# Reshaping an antibody Fv against a phage repressor

The surface this antibody Fv covered, on a phage repressor protein from Halobacteriales, centred on a leucine-rich loop flanked by helices and a short strand.

Target: MTNADNMILEFFEENLLALPPSVVSYHLDFSRTHIRNRMRKLESEGLLNKVHEQRGYYEITQKGLDYLAGELKAEDLEFDD

Starting design: VH: EVQLVESGGGLVQPGGSLRLSCAASGFNIEEKFIHWVRQAPGKGLEWVGWIAAAVGITDYADSVKGRFTISADTSKNTAYLQMNSLRAEDTAVYYCARLQRKGGYWGQGTLVTVSS VL: DIQMTQSPSSLSASVGDRVTITCRASQDSSRKSAWYQQKPGKAPKLLIYSASKLASGVPSRFSGSGSGTDFTLTISSLQPEDFATYYCQQWYSGMITFGQGTKVEIK

This is the structural model for those sequences.
């Protein structure tokens, strides 16, 4: 988990929409490439889900919400920094 | 203080068009998402769609796709709902809202009546 | 797509009564529901988010519970200002879906 990962998840928690990296990048102080890469990683760990109708759109999962609530720890996830 | 004010409602014939405005104050619409929600007389709430005003990204309910377009003019801090090919079932009070998981801000609504 | 069905559609109650309204999603979205209150001529007001958490400024007589497909709003002791229509709501797949509403009327 990076600082950007927590900020991405918190943004989705506040705004429960299906969003592309371009929207997320605009609202967070990170590059679009960095945001896209982290969103793909968060999806691979089950914290975000890809919305099938639009390939580049993601939404937060219940696992992602549980992580933010402190019911999961970063060490219980498979992240390679 | 955060406020949203809808305007532009009125009487329109079936097949007609109407543009609603949602003027925001107390926040910058580039930082938030603006939703449109409607309520037919005596009926429940129906979500219409949303816009991320900064980047122009939108999404819509199936009932209005292809007929309604949400847009924004960030220089005026205002979102718009362009309604085309209007039908009697589009008759409703239209709200704009800034919605988030823990709460939101709603306008007072503007009435659109689609009738001959 | 998710359909949200509330029960009952309407009810009559007296001040002081315990009121329970249920909401069933047509499928398990893995999302928790929210609850809104709406009085005639007014915009909706959020009461409960994430199934059970009170929105800011909402009195503690309101409570929510549920998960999966079944969600409940409870008013422990109905007050005069609580006569209104109540809607459940979910955020799912980039959309917002509301229940059809439950009208709470004075007996």
């Amino acid at each position: 988990m990076t600082n950007a990962d927590n900020m991405i998840l918190e943004f989705f928690e506040e705004n429960l929409l299906a969003l592309p990296p371009s929207v997320v990048s605009y609202h967070l102080d990170f590059s679009r490439t960095h945001i896209r890469n982290r969103m793909r990683k968060l999806e691979s760990e089950g914290l975000l889900n890809k919305v099938h109708e639009q390939r580049g759109y993601y939404e937060i999962t219940q696992k992602g919400l549980d992580y933010l609530a402190g019911e999961l720890k970063a060490e219980d996830l498979e992240f390679d920094d | 203080e955060v406020q949203l004010v809808e305007s532009g409602g009125g009487l329109v014939q079936p097949g007609g068009s109407l543009r609603l405005s949602c003027a925001a104050s107390g926040f910058n619409i580039e930082e938030k998402f603006i939703h449109w929600v409607r309520q037919a007389p005596g009926k429940g709430l129906e979500w219409v769609g949303w816009i991320a005003a900064a980047v122009g990204i939108t999404d819509y309910a199936d009932s209005v796709k292809g007929r309604f377009t949400i847009s924004a003019d960030t220089s005026k801090n205002t979102a718009y709902l362009q309604m085309n090919s209007l039908r009697a079932e589009d008759t409703a009070v239209y709200y704009c809202a800034r919605l988030q998981r823990k709460g939101g801000y709603w306008g007072q609504g503007t009435l659109v009546t689609v009738s001959s | 797509d998710i359909q949200m069905t509330q029960s009952p559609s309407s009810l009559s109650a007296s001040v002081g009564d315990r009121v329970t309204i249920t909401c069933r999603a047509s499928q398990d979205s893995s999302r928790k529901s929210a609850w809104y209150q709406q009085k005639p001529g007014k915009a909706p007001k959020l009461l409960i988010y994430s199934a059970s958490k009170l929105a800011s400024g909402v009195p503690s007589r309101f409570s929510g519970s549920g998960s999966g497909t079944d969600f409940t709003l409870t008013i422990s002791s109905l007050q005069p200002e609580d006569f209104a229509t109540y809607y459940c709501q979910q955020w799912y797949s980039g959309m917002i879906t509301f229940g059809q509403g439950t009208k709470v009327e004075i007996k």

Every structure and binding outcome here was computed rather than measured. Numbering is sequential along each chain. Binder residues carry VH or VL, and unlabelled residues are the target's. Each mutant was built on the best design so far, the incumbent, and compared with it.

## Mutant 1

After VH phenylalanine 33 to tryptophan, VL lysine 32 to tyrosine and VL serine 93 to leucine, the binder was predicted to bind far more loosely. VH Phe33, in CDR-H1, had nestled against Phe11, Asn15, Leu17, Leu19 and Val23. Tryptophan may have crowded that patch, but no reliable pose emerged to check.

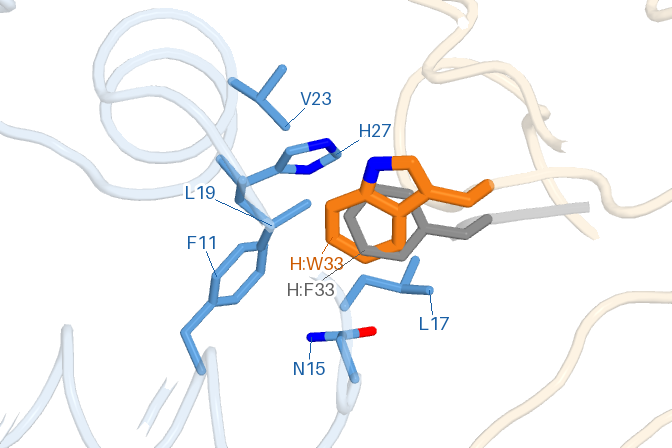
VH phenylalanine 33 to tryptophan near Phe11, Leu17 and Leu19, with the old side chain gray, the new orange and target residues blue. Only one of the repeated predictions is pictured each time, with dashes for its possible hydrogen bonds; the text goes by what most predictions agree on, which may be fewer bonds.

## Mutant 2

With VH phenylalanine 33 to histidine, VH arginine 101 to tyrosine and VL arginine 31 to tyrosine, predicted binding was severely compromised. The complex could not be modelled confidently. The substitutions put a polar ring at the hydrophobic patch and removed the arginines paired with Glu13 and Glu59.

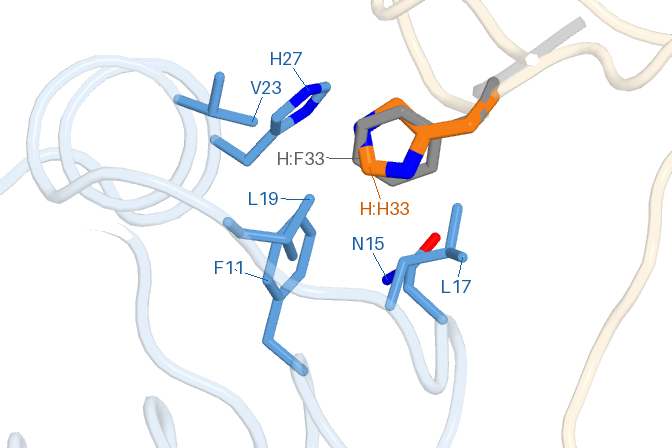
VH phenylalanine 33 to histidine near Phe11, Leu17 and Leu19.

## Mutant 3

The form carrying VH glutamate 30 to serine, VH glutamate 31 to lysine and VL serine 93 to asparagine was predicted to grip more tightly, and became the incumbent. VL Asn93 kept the backbone hydrogen bond to Glu59, while VH Ser30 gave up a bond to Tyr26. Shedding negative charge may have suited this acidic target.

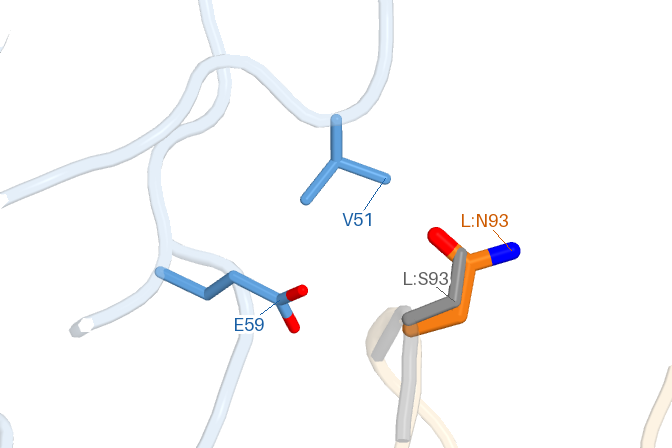
VL serine 93 to asparagine beside Val51 and Glu59.

## Mutant 4

Against the incumbent, VH alanine 54 to glycine and VL serine 30 to glycine gave a better predicted binder, which was carried forward. Both glycines only grazed the target. VH Lys32 regained a salt bridge to Glu14, and VL Arg31 traded Glu59 for Gln62, so the loops may have settled more comfortably.

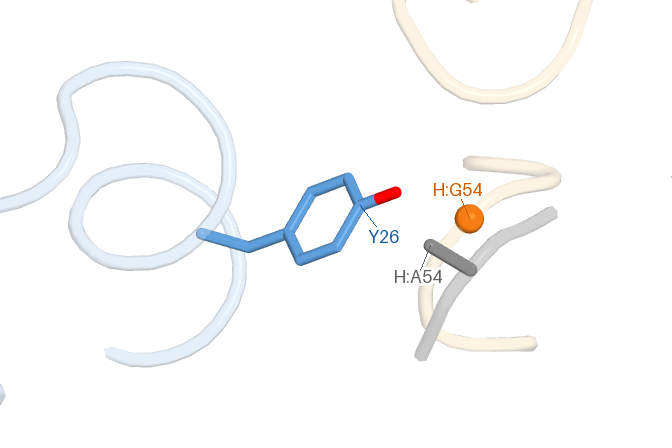
VH alanine 54 to glycine beside Tyr26.

## Mutant 5

After VH phenylalanine 33 to isoleucine, VH glycine 54 to isoleucine and VH isoleucine 57 to leucine, modelled binding was much looser. VH Ile54 reached Tyr26, and VH Leu57 added Pro20 and Tyr57. VH Ile33, however, lost Phe11 and Val23, suggesting that a branched chain could not span the patch as the ring had.

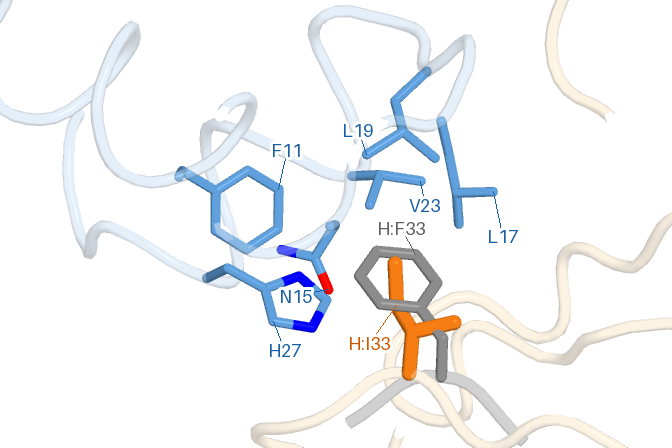
VH phenylalanine 33 to isoleucine near Phe11, Leu17 and Val23.

## Mutant 6

With VH threonine 58 to valine and VH arginine 101 to lysine, predicted binding was compromised. VH Lys101, in CDR-H3, kept the Glu13 salt bridge but lost Leu16 and the bond to Glu13's backbone, so charge alone seemed insufficient. VH position 58 remained marginal.

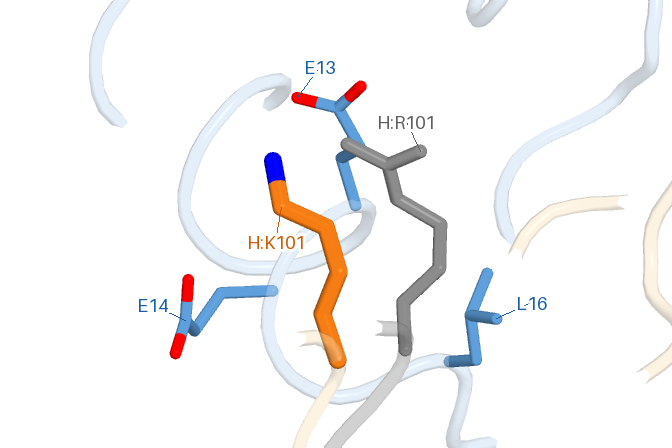
VH arginine 101 to lysine near Glu13, Glu14 and Leu16.

## Mutant 7

The form with VH lysine 32 to aspartate, VH arginine 101 to asparagine and VL arginine 31 to serine was predicted to grip about as tightly, leaving the incumbent in place. Salt bridges to Glu13, Glu14 and Asp66 vanished. VH Asn101 still touched Leu16 and bonded to the backbone of Glu13 and Glu14, which perhaps mattered more.

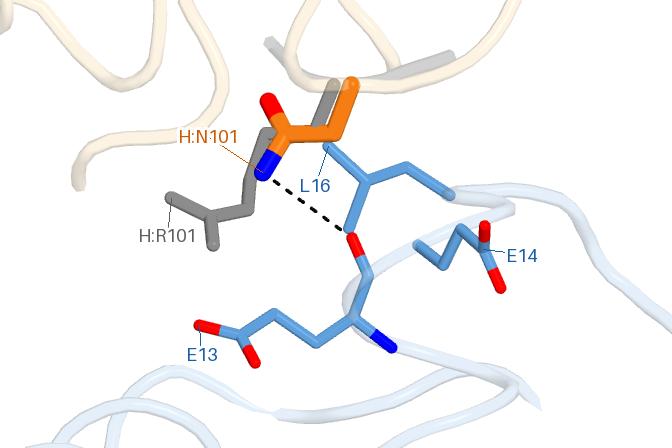
VH arginine 101 to asparagine near Glu13, Glu14 and Leu16.

## Mutant 8

VH aspartate 59 to glutamate and VL glycine 30 to arginine left predicted binding essentially unchanged. The longer VH Glu59 formed a salt bridge with Arg55, but VL Arg31 let go of Gln62 and VH Lys32 of Glu14. Gains and losses may have cancelled.

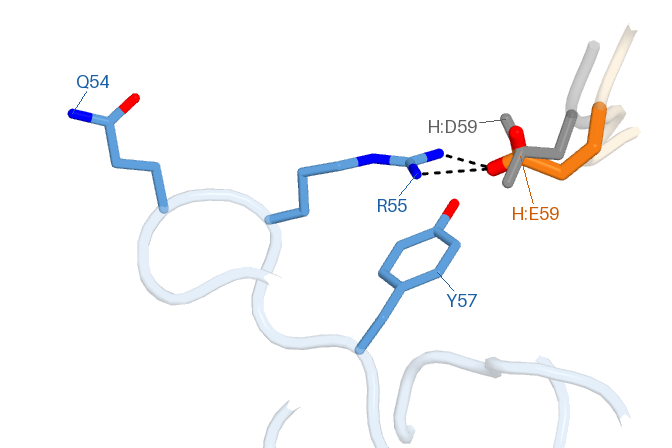
VH aspartate 59 to glutamate near Arg55 and Tyr57.

## Mutant 9

After VH serine 30 to glutamine, VL serine 29 to isoleucine and VL lysine 32 to arginine, the binder was expected to bind more loosely. VH Gln30 bonded to Tyr26, but VL Arg32 lost the lysine's Leu16 contact and Glu59 salt bridge, a possible cost. VL Ile29 only brushed Gln62.

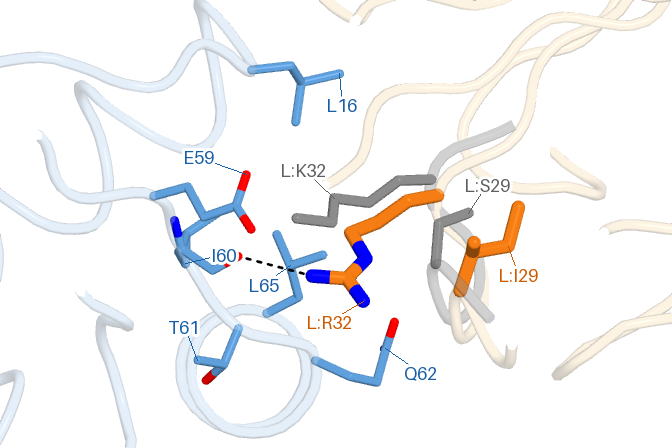
VL lysine 32 to arginine and serine 29 to isoleucine near Leu16, Glu59 and Gln62.

## Mutant 10

With VH glycine 54 to tryptophan, VH glutamine 100 to lysine and VL glycine 94 to asparagine, predicted binding suffered badly. VH Trp54 spread across Phe11, Val23, Tyr26 and His27, yet VH Lys100 lost a hydrogen bond to Glu14, and VL Asn94 a backbone bond to Glu59. Replacing the glycines may have strained their loops.

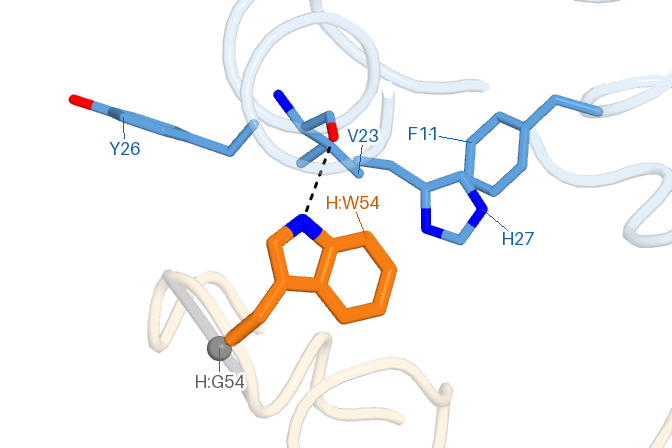
VH glycine 54 to tryptophan near Phe11, Val23, Tyr26 and His27.

## Mutant 11

The form with VH alanine 52 to tyrosine, VH arginine 101 to asparagine and VH lysine 102 to arginine was predicted to grip more tightly, and took over as incumbent. In CDR-H2, the alanine had touched only Val23. VH Tyr52 added Tyr26 and His27, hydrogen bonding to the latter. VH Asn101 preserved the backbone bonds while VH Arg102 took over the Glu13 salt bridge. Any of these could have helped.

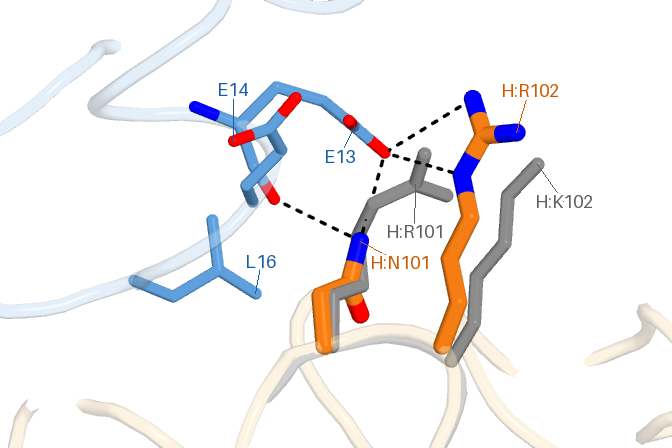
VH arginine 101 to asparagine and lysine 102 to arginine near Glu13, Glu14 and Leu16.

## Mutant 12

Against the new incumbent, VH serine 30 to proline, VH lysine 31 to glutamine and VH leucine 99 to tryptophan made little predicted difference. VH Gln31 lost the lysine's hold on Tyr26 and His27, while the other substitutions stayed peripheral. New contacts with Asn15 and Leu17 elsewhere may have compensated.

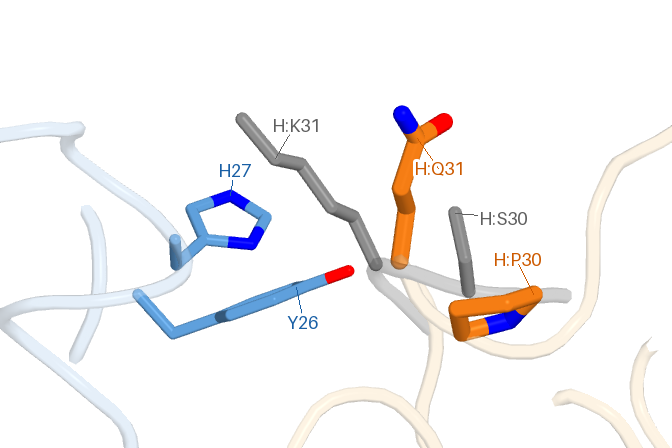
VH lysine 31 to glutamine and serine 30 to proline beside Tyr26 and His27.

## Mutant 13

After VH asparagine 101 to valine, VL lysine 32 to arginine and VL tryptophan 91 to arginine, modelled binding stayed much as before. VH Val101 lost the Glu13 bonds but retained Leu16 and the Glu14 backbone bond. VL Arg32 kept Leu16 this time, and VL Arg91 exchanged Leu17 for a bond to Asn15's backbone.

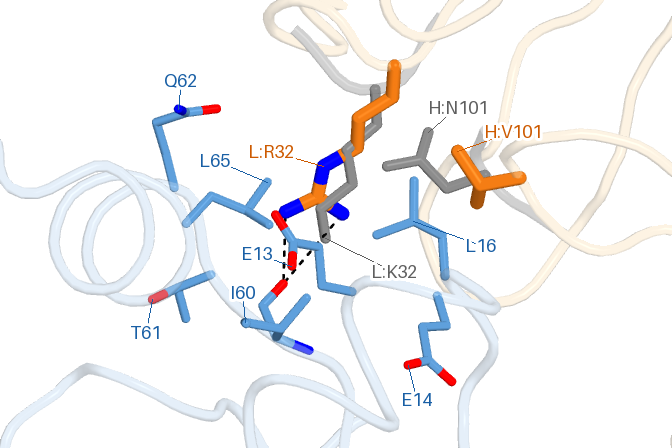
VH asparagine 101 to valine and VL lysine 32 to arginine near Glu14, Leu16 and Ile60.

## Mutant 14

With VH lysine 31 to asparagine, VH tyrosine 52 to lysine and VL isoleucine 96 to tyrosine, predicted binding was gravely compromised. No trustworthy pose emerged. Both replaced VH residues had held Tyr26 and His27, so losing them together was a plausible cause.

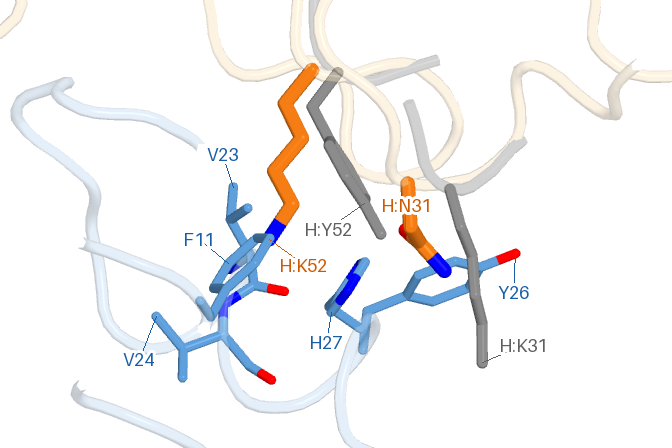
VH tyrosine 52 to lysine and lysine 31 to asparagine, overlaid on the incumbent's pose near Tyr26 and His27.

## Mutant 15

The form with VH asparagine 101 to leucine, VH arginine 102 to threonine and VL serine 29 to isoleucine was predicted to grip far less tightly. VH Leu101 kept only Leu16, and the other new residues made no lasting contact. Unlike valine, leucine lost the Glu14 backbone bond, which may have unmoored CDR-H3.

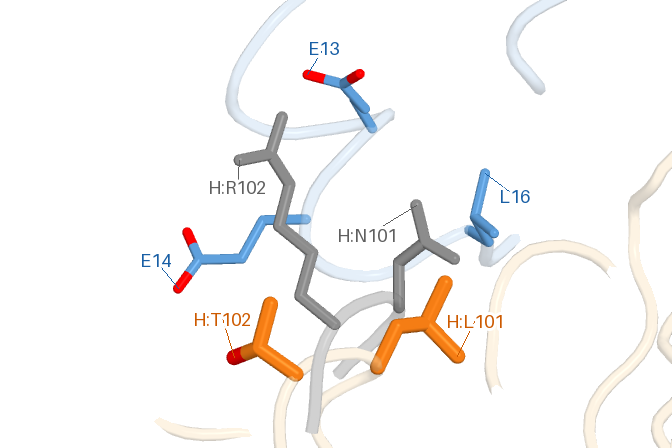
VH asparagine 101 to leucine and arginine 102 to threonine near Glu13, Glu14 and Leu16.

## Mutant 16

VH tyrosine 52 to glycine, VH leucine 99 to valine and VH arginine 102 to aspartate left a much poorer predicted binder. None of the new residues held the target, and VH Lys31 also released Tyr26 and His27. The missing ring probably left a gap, and aspartate may have been repelled by Glu13.

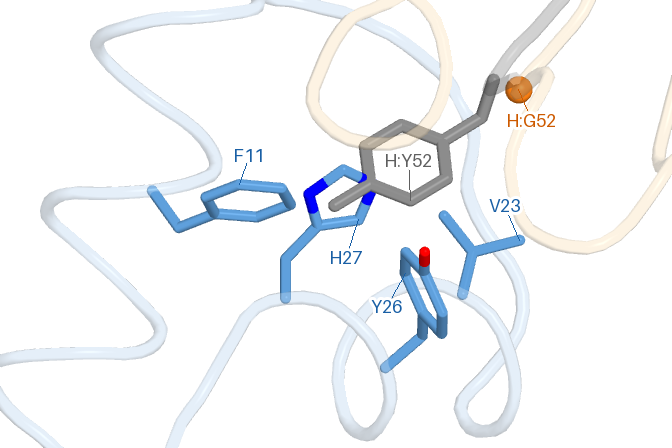
VH tyrosine 52 to glycine near Val23, Tyr26 and His27.

## Mutant 17

After VH isoleucine 57 to valine and VH glycine 103 to serine, the binder was expected to bind about as before. The smaller VH Val57 still met Pro20 and Val23, and VH position 103 remained without steady contact.

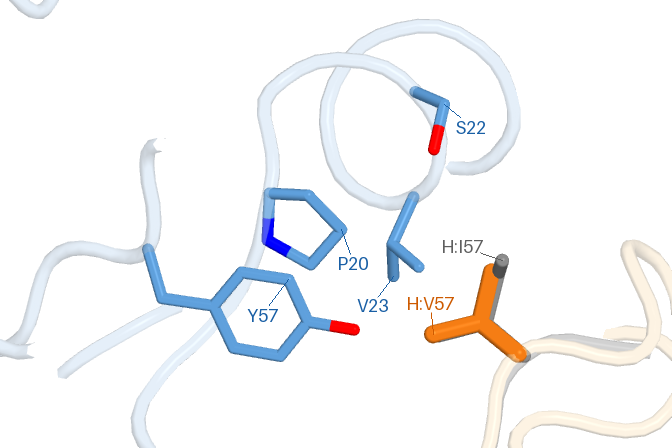
VH isoleucine 57 to valine beside Pro20 and Val23.

## Mutant 18

With VH lysine 31 to arginine and VH phenylalanine 33 to glycine, predicted binding was weaker. VH Arg31 kept His27 but lost Tyr26. VH Gly33 abandoned the hydrophobic patch for a backbone bond to Asn15, and VH Asn101 lost its backbone bonds. VH Tyr52 reached Phe11 and Leu17, perhaps softening the blow.

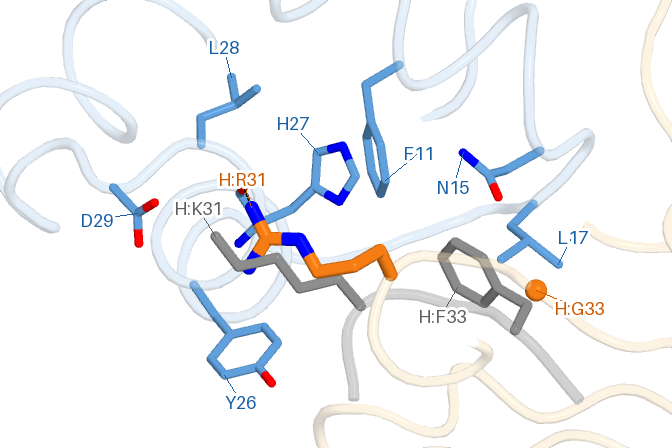
VH phenylalanine 33 to glycine and lysine 31 to arginine near Phe11, Leu17 and His27.

## What this target wants

The best design was mutant 11, which also carried the substitutions from mutants 3 and 4. It had a confidently modelled interface and was predicted to bind far better than the start.

Final design: VH: EVQLVESGGGLVQPGGSLRLSCAASGFNISKKFIHWVRQAPGKGLEWVGWIYAGVGITDYADSVKGRFTISADTSKNTAYLQMNSLRAEDTAVYYCARLQNRGGYWGQGTLVTVSS VL: DIQMTQSPSSLSASVGDRVTITCRASQDSGRKSAWYQQKPGKAPKLLIYSASKLASGVPSRFSGSGSGTDFTLTISSLQPEDFATYYCQQWYNGMITFGQGTKVEIK

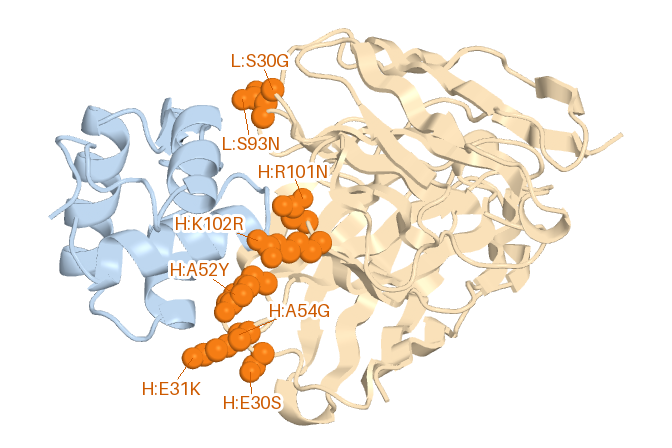
The final complex, with the target pale blue, the binder pale orange and side chains changed from the start as orange spheres.

Because substitutions came in groups, individual preferences remain inferences. The predictions favored hydrophobic cover for Leu17, Leu19 and Val23, centred on VH Phe33 and supported by VH Trp50 and isoleucine or valine at VH 57. They favored tyrosine at VH 52 against Tyr26 and His27, with glycine at VH 54.

At VH 101, they favored a residue such as asparagine that touched Leu16 while keeping the backbone bond to Glu14, with VH Arg102 facing Glu13. VL Lys32 and VL Trp91 covered Leu16, and VL Asn93 held Glu59 through its backbone.

The predictions argued against replacing VH Phe33, adding bulk at VH 54, removing the ring at VH 52 or placing an acid at VH 102. Individual salt bridges often proved expendable, and extra contacts alone did not ensure better predicted binding.